# Nanobody substitutions against a Formosa TonB-dependent receptor

Target, a TonB-dependent receptor from Formosa: MSLKLTIFYLLFSFVSIPQEIKISGKVQDQNDLPISYANIILINKQDSSKILGTITNESGYFVIENIQAGTYNLEVSFVGYSSYTSELVIDKVLYLEPVALKEASQEELKVIEVFVDEPNE

Starting nanobody (VHH), numbered sequentially along the chain: QLQLVESGGGLVQAGGSMRLSCAASGSISGDLMGWHRQAPGKQRELVAAILNGGTYYDDSVKGRFTISRDNTKNTVYLQMNSLKVEDTAVYYCARLEPGTSTELYWGQGTQVTVSS

Co-folded model of the target and the binder:
């Protein structure tokens, strides 16, 4: 009798365990080949101190864990490619559609060279 | 323990340029690094972030500010061009670790004042 009451009390004490939110995805080129070590940055739109980052593995996959529910900007980049940006509403586990990066245009590459032509001093 | 020291702030006329530096006491290679700012009476906000070669900019500074890093000097930079009075703030450098529980490391800040 008392043991059943104790278990019931303990179960109520642990009902509020926060749900862990995670997202995962794949980054690839326009030929569906994986892009390893692409940079992934996830920024909360209402609280930019909630910023998370990772890179893709050798097979082009990434995972970001411990995400608080909210609206985020996802930014994906790799050298030689145009950056990809998407808005995400994260309220549960998400398995993202593959992100296909487009090669940077010659005009984009020229602009980057002009703005970053000073070496680190 | 990692220490971050910001420098390069000061007074600048609107339309001018300024470069901030953040010197780290140890390696920052592979770390998510960022610049935040706090204007009087406002909340601290992320201005720019960098992870390896990937960058993020707040919409208010996009096209005017450039974040960069030199891992051989353990230093992060913020190049600020076409400065506006509303860019006036204390600027903080920070290190965040991706996807895990992390301690946030903040510098003491450097004041940037843009006069009209």
């Amino acid at each position: 009798m008392s043991l059943k009451l104790t278990i019931f009390y303990l179960l109520f004490s642990f009902v509020s365990i926060p749900q862990e939110i995670k997202i995962s995805g794949k980054v690839q080129d326009q030929n569906d080949l994986p892009i390893s070590y692409a940079n992934i940055i996830l920024i909360n739109k209402q609280d930019s101190s909630k910023i998370l980052g990772t890179i893709t593995n050798e097979s082009g996959y990434f995972v970001i864990e411990n995400i608080q529910a909210g609206t985020y900007n996802l930014e994906v980049s790799f050298v030689g490619y145009s950056s990809y940006t998407s808005e995400l509403v994260i309220d549960k586990v998400l398995y993202l559609e593959p992100v296909a990066l487009k090669e940077a245009s010659q005009e984009e590459l020229k602009v980057i060279e002009v703005f970053v032509d000073e070496p680190n001093e | 323990q990692l220490q971050l020291v910001e420098s390069g702030g000061g007074l600048v006329q609107a339309g001018g340029s300024m470069r901030l530096s953040c010197a780290a006491s140890g390696s920052i290679s592979g770390d998510l690094m960022g610049w935040h700012r706090q204007a009087p009476g406002k909340q601290r906000e992320l201005v720019a972030a960098i992870l390896n070669g990937g960058t993020y900019y707040d919409d208010s500074v996009k096209g005017r500010f450039t974040i960069s890093r030199d891992n051989t000097k353990n230093t992060v930079y913020l190049q600020m061009n076409s400065l506006k009075v509303e860019d006036t703030a204390v600027y903080y450098c920070a290190r965040l670790e991706p996807g895990t529980s992390t301690e946030l490391y903040w510098g003491q800040g450097t004041q940037v004042t843009v006069s009209s």

All structures and binding outcomes described here were computed predictions, not experimental measurements.

## 1. Leu51Gln

Leu51Gln, in the binder's CDR2, ranked lower than the starting design, which remained the template. Leucine had packed against target Ile41, Gly53 and Thr54, whereas the mutant could not be placed reliably. A polar amide may have been a poor partner for this largely nonpolar patch.

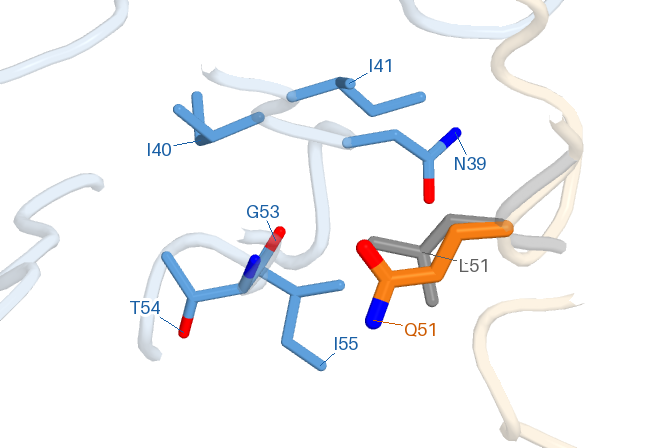
Leu51Gln laid onto the template's pose near target Ile41, Gly53 and Thr54, with the old side chain gray, the new one orange and target residues blue. Dashes in these pictures mark polar contacts in a single prediction; only those that persist from model to model count as bonds in the text.

## 2. Leu51Phe, Gly53Tyr and Tyr56Trp

Together, the CDR2 substitutions Leu51Phe, Gly53Tyr and Tyr56Trp were disfavored by the calculation. The original residues had lain against or near target Asn39, Ile41 and Ile43, but no dependable pose emerged for the mutant. Three larger aromatic residues may have crowded this surface, though none could be blamed individually.

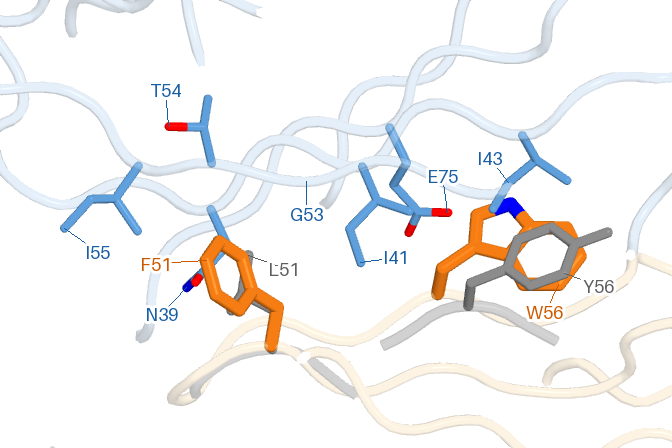
Leu51Phe and Tyr56Trp with target Ile41, Ile43, Thr54 and Glu75.

## 3. Tyr56Phe

Tyr56Phe was predicted to be neutral and was not kept. Without its hydroxyl, the ring still rested on target Ile43 but lost Glu75, while binder Thr66 picked up target Phe115. The ring therefore seemed to matter more than the hydroxyl.

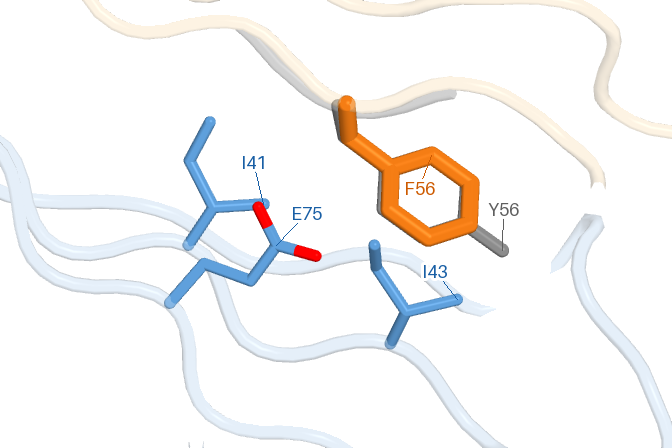
Tyr56Phe with target Ile41, Ile43 and Glu75.

## 4. Thr55Leu

The CDR2 mutant Thr55Leu ranked about level with the template, which stayed unchanged. Threonine had only grazed target Ile41, Glu75 and Ser77, and leucine merely brushed Glu75, so the extra hydrophobic surface apparently found little to cover.

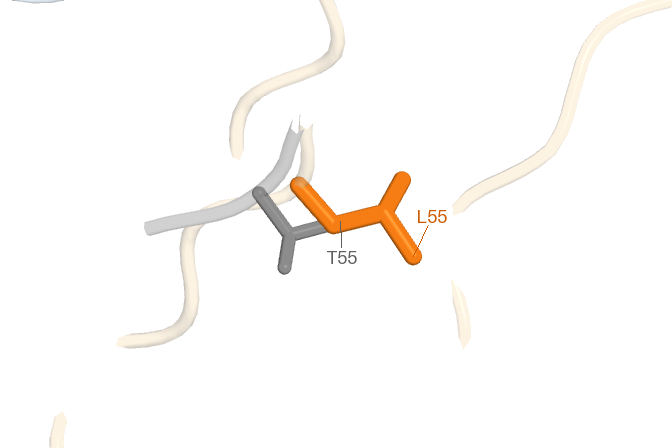
Thr55Leu, with no target residue near enough to be drawn.

## 5. Gly53Asp, Gly54Ala and Pro98Leu

With Gly53Asp and Gly54Ala in CDR2 and Pro98Leu in CDR3, the modelled interface improved greatly, and this mutant became the template. All three original residues had made only marginal contact. Now Asp53 hydrogen-bonded to target Asn39, whose amide is a natural partner for a carboxylate, Ala54 packed against the same residue, and Leu98 met target Thr54.

The pose also shifted: binder Leu51 reached target Asn39, Gly99 formed a backbone hydrogen bond with target Glu65, and Thr100 bonded to target Asn66. The gain could not be assigned to any one substitution.

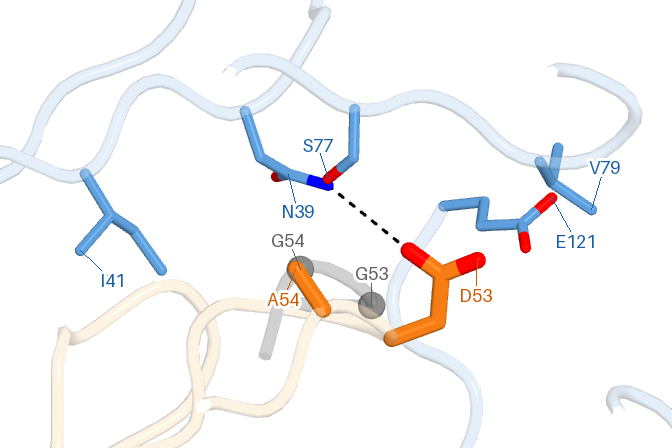
Gly53Asp and Gly54Ala with target Asn39, Ile41, Ser77 and Val79.

## 6. Gly99Ala

Gly99Ala, in CDR3, was predicted to impair binding and was dropped. Glycine had made main-chain hydrogen bonds with target Gly53 and Glu65, whereas alanine leaned on target Thr54. Binder Thr100 and Ser101 also lost their respective contacts with target Asn66 and Leu52. Even a methyl group seemed to disturb the close backbone pairing.

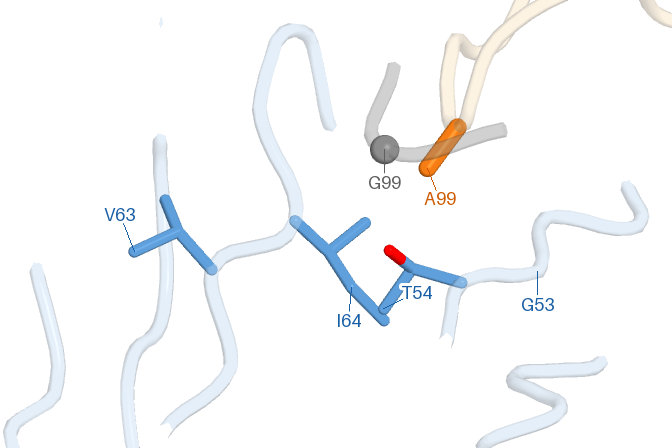
Gly99Ala with target Gly53, Thr54, Val63 and Ile64.

## 7. Ser29Ile

Ser29Ile left the ranking essentially unchanged and was not carried forward. Neither side chain at this CDR1 position held a lasting contact with the target.

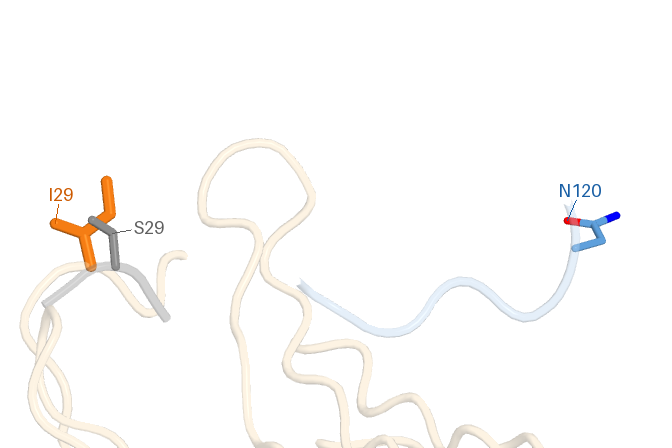
Ser29Ile with target Asn120.

## 8. Asp53Val, Ala54Gly and Gly99Ser

The mutant combining Asp53Val, Ala54Gly and Gly99Ser ranked far lower and was discarded. In a shifted pose, Val53 lay against target Val79 instead of bonding to Asn39, and binder Gly54 only skimmed the surface. Ser99 lost the backbone pairing, and Thr100 released target Asn66. Replacing Gly99 plausibly contributed, as with alanine, but the effects were not separated.

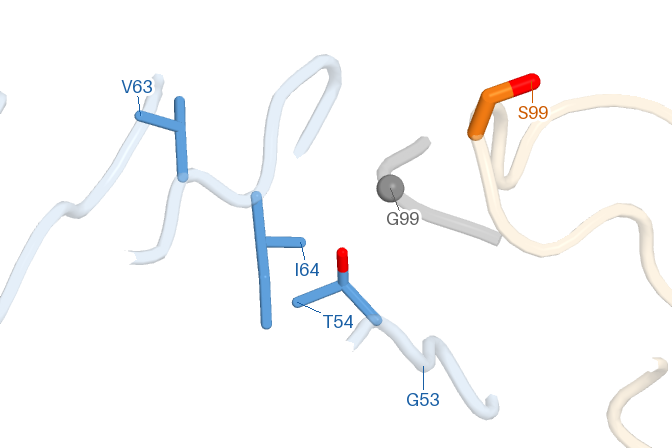
Gly99Ser with target Gly53, Thr54, Val63 and Ile64.

## 9. Leu51Ile

Leu51Ile was predicted to be deleterious, so leucine stayed. Isoleucine preserved the packing against target Asn39 and Ile41 and added Ile55, so the contacts did not explain the decline. Branching closer to the backbone may have fitted less comfortably.

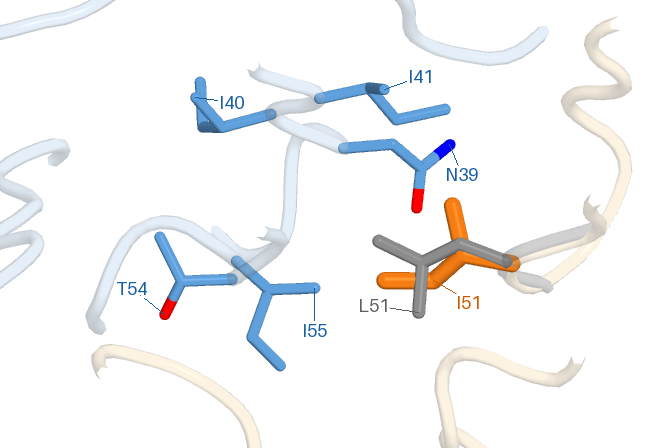
Leu51Ile with target Asn39, Ile41 and Ile55.

## 10. Thr100Tyr

With Thr100Tyr the modelled interface deteriorated, and the template was retained. Threonine had hydrogen-bonded to target Asn66, while tyrosine only brushed Glu65 and Asn66, perhaps because its hydroxyl sat too far out. Binder Leu98 gained contact with target Gly53, but binder Asp53 lost its bond to target Asn39.

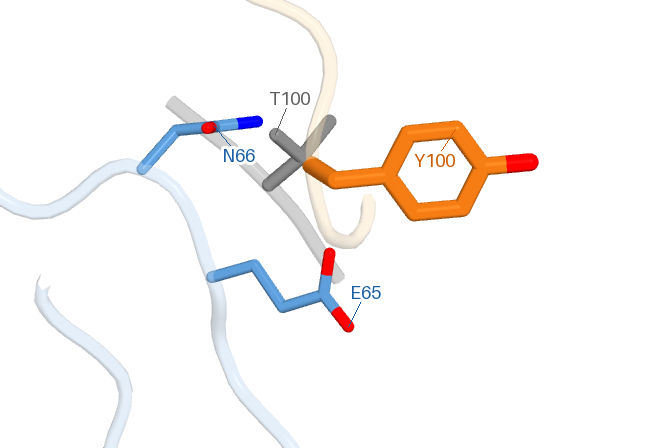
Thr100Tyr with target Glu65 and Asn66.

## 11. Leu104Asp

Leu104Asp, in CDR3, was favored by the calculation and entered the template. Neither residue touched the target consistently, and binder Leu46 lost its packing against target Ser48, so the contacts offered no explanation. A charged side chain may simply have suited an exposed position.

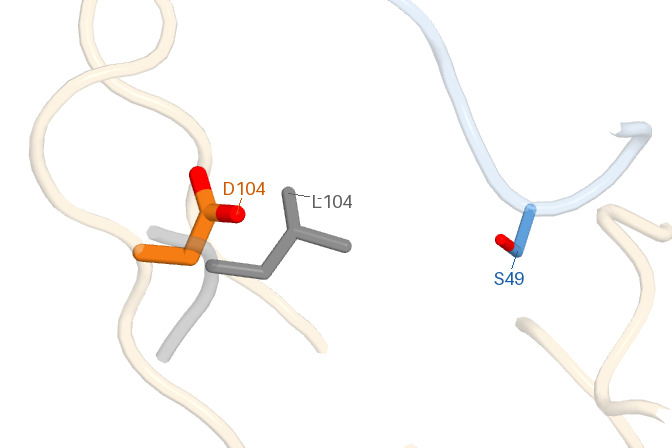
Leu104Asp with target Ser49.

## 12. Glu97Arg

Glu97Arg was predicted to improve binding and was carried forward. Glutamate had scarcely reached target Gly53. Arginine paired with that residue backbone to backbone, lay along target Leu52 and Asn66, and hydrogen-bonded to the main chain of Glu65 and Asn66. Its long side chain can donate hydrogen bonds to carbonyls, which glutamate cannot, and this probably suited the site.

Binder Leu46 regained target Ser48, and Leu98 added target Gly53. Meanwhile binder Gly99, Thr100 and Ser101 gave up their bonds to target Glu65 and Asn66, suggesting that arginine took over their role there.

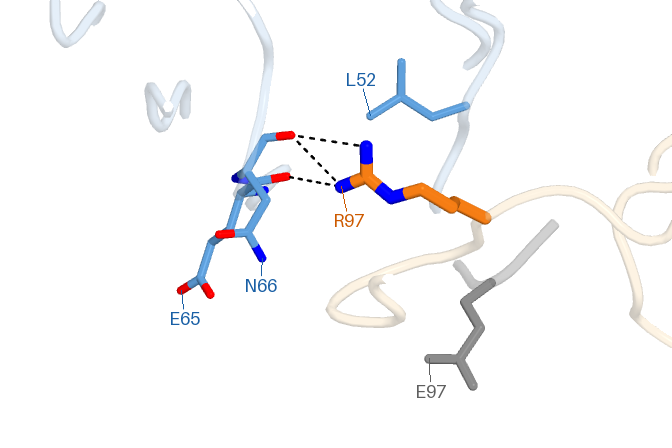
Glu97Arg with target Leu52, Glu65 and Asn66.

## 13. Asp104Ala

The Asp104Ala mutant ranked lower, leaving aspartate in place. Aspartate had made only glancing contact with target Ser49, and alanine made none that persisted. Since both leucine and alanine fared worse, polarity or charge seemed a likelier cause than direct contact.

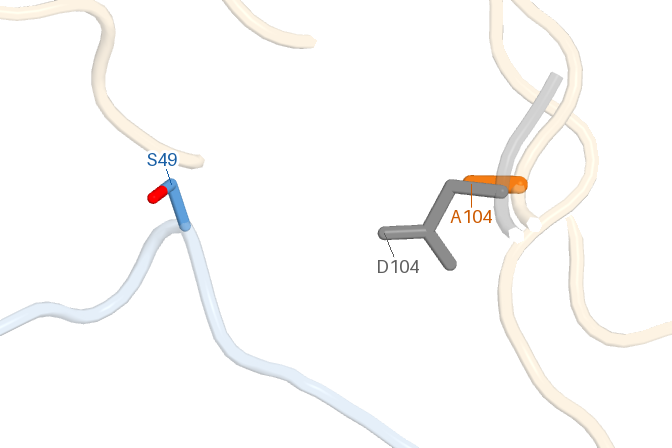
Asp104Ala with target Ser49.

## 14. Leu51Trp

Leu51Trp was strongly disfavored by the calculation and was set aside. Tryptophan kept target Asn39 and spread over Gly53, Thr54 and Ile55, but left Ile41. Binder Leu32 lost target Leu52, and Leu98 lost target Thr54, as though the bulky indole had displaced neighboring contacts.

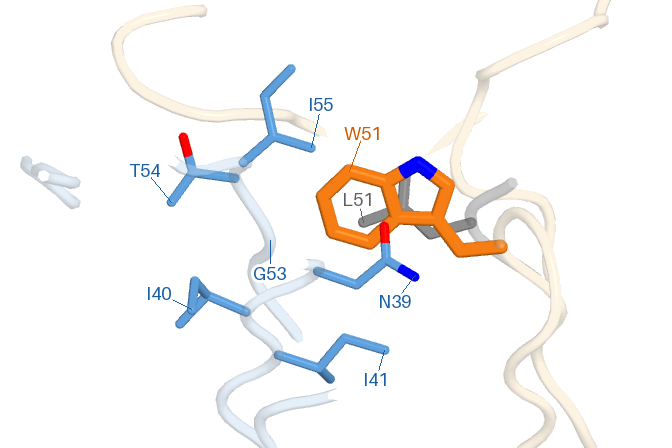
Leu51Trp with target Asn39, Ile41, Gly53, Thr54 and Ile55.

## 15. Leu32Phe, Ala54Arg and Arg97Asn

Leu32Phe, Ala54Arg and Arg97Asn, one in each CDR, were jointly predicted to impair binding severely and were not adopted. Phe32 extended from target Leu52 onto Ile41, Ile51 and Gly53. Arg54 exchanged target Asn39 for a salt bridge with Glu75 and contacts with Ser77 and Ser83.

However, Asn97 retained only target Leu52, the pose moved, and binder framework residues His36 and Leu46 lost contacts with target Ser49, Ile43 and Ser48. The new interactions apparently did not offset these losses, although no single substitution was isolated.

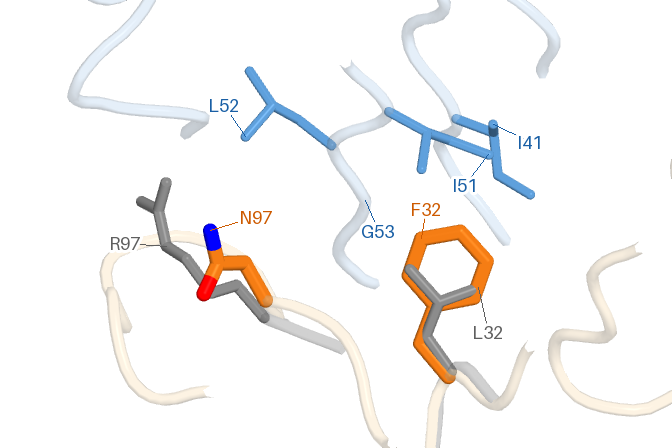
Arg97Asn and Leu32Phe, with the old binder laid onto the new pose, near target Ile41, Ile51, Leu52 and Gly53.

## 16. Leu96Asn

Leu96Asn, in CDR3, was predicted to be beneficial and joined the template. Both side chains packed against target Ile51, so the contacts left the advantage of the polar residue unexplained.

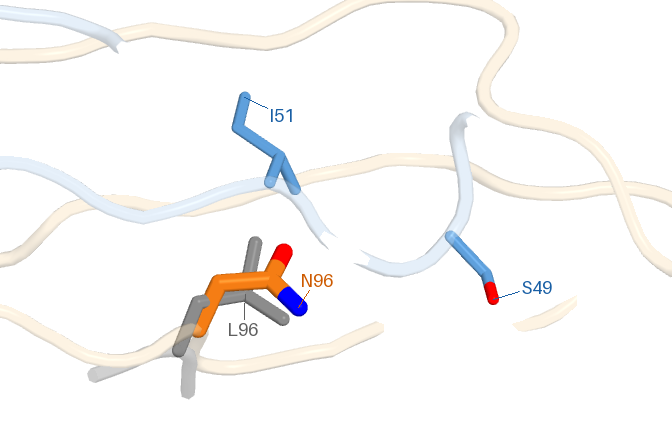
Leu96Asn with target Ser49 and Ile51.

## 17. Asn96Pro

Asn96Pro ranked lower than the template and was not kept. Proline still touched target Ile51, but the adjacent binder Arg97 lost its hydrogen bond to the backbone of target Glu65. The rigid ring may have restricted the loop that positioned the arginine.

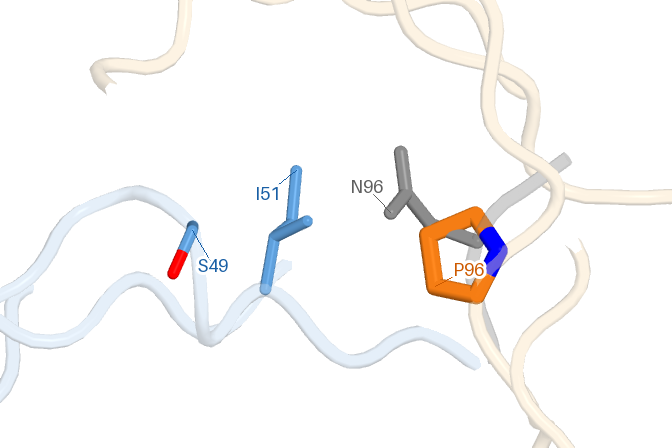
Asn96Pro with target Ser49 and Ile51.

## Final design and target preferences

The best design was the mutant from section 16, which ranked far higher than the start. It carried Gly53Asp, Gly54Ala, Leu96Asn, Glu97Arg, Pro98Leu and Leu104Asp, and its interface was predicted with confidence.

Final sequence: QLQLVESGGGLVQAGGSMRLSCAASGSISGDLMGWHRQAPGKQRELVAAILNDATYYDDSVKGRFTISRDNTKNTVYLQMNSLKVEDTAVYYCARNRLGTSTEDYWGQGTQVTVSS

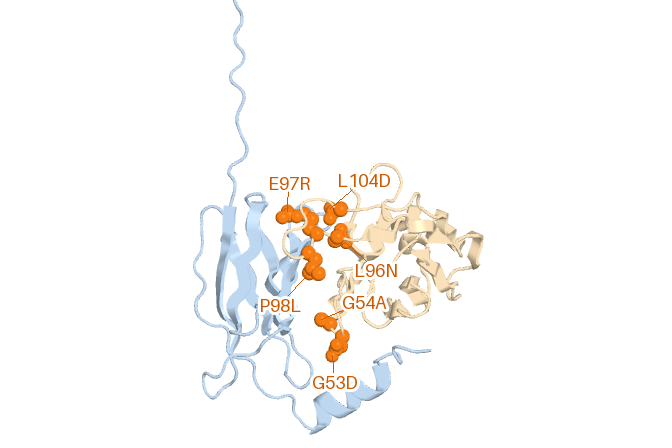
The whole final complex, with the target pale blue, the binder pale orange and the side chains that differ from the start as orange spheres.

The predictions favored a CDR3 that hydrogen-bonded to the target's backbone. Arg97 and Gly99 paired with target Gly53, the arginine also reached target Glu65 and Asn66, and Leu98 covered target Gly53 and Thr54. Asparagine was preferred at binder position 96 and aspartate at 104, for reasons the contacts did not reveal.

In CDR2, the calculation favored leucine at 51, against target Asn39 and Ile41, and accepted tyrosine or phenylalanine at 56, over target Ile43. Asp53 and Ala54, which ended up against target Val79 and Asn39 respectively, were supported only as a group with Leu98. Binder Leu32 and Leu46 supplied nonpolar packing around target Ile51, while framework His36, Gln43 and Arg44 met the target loop from Gln46 to Ser49.

The predictions argued against polar, beta-branched or bulky aromatic residues at binder position 51, replacement of Gly99, proline at 96, tyrosine at 100 and nonpolar residues at 104.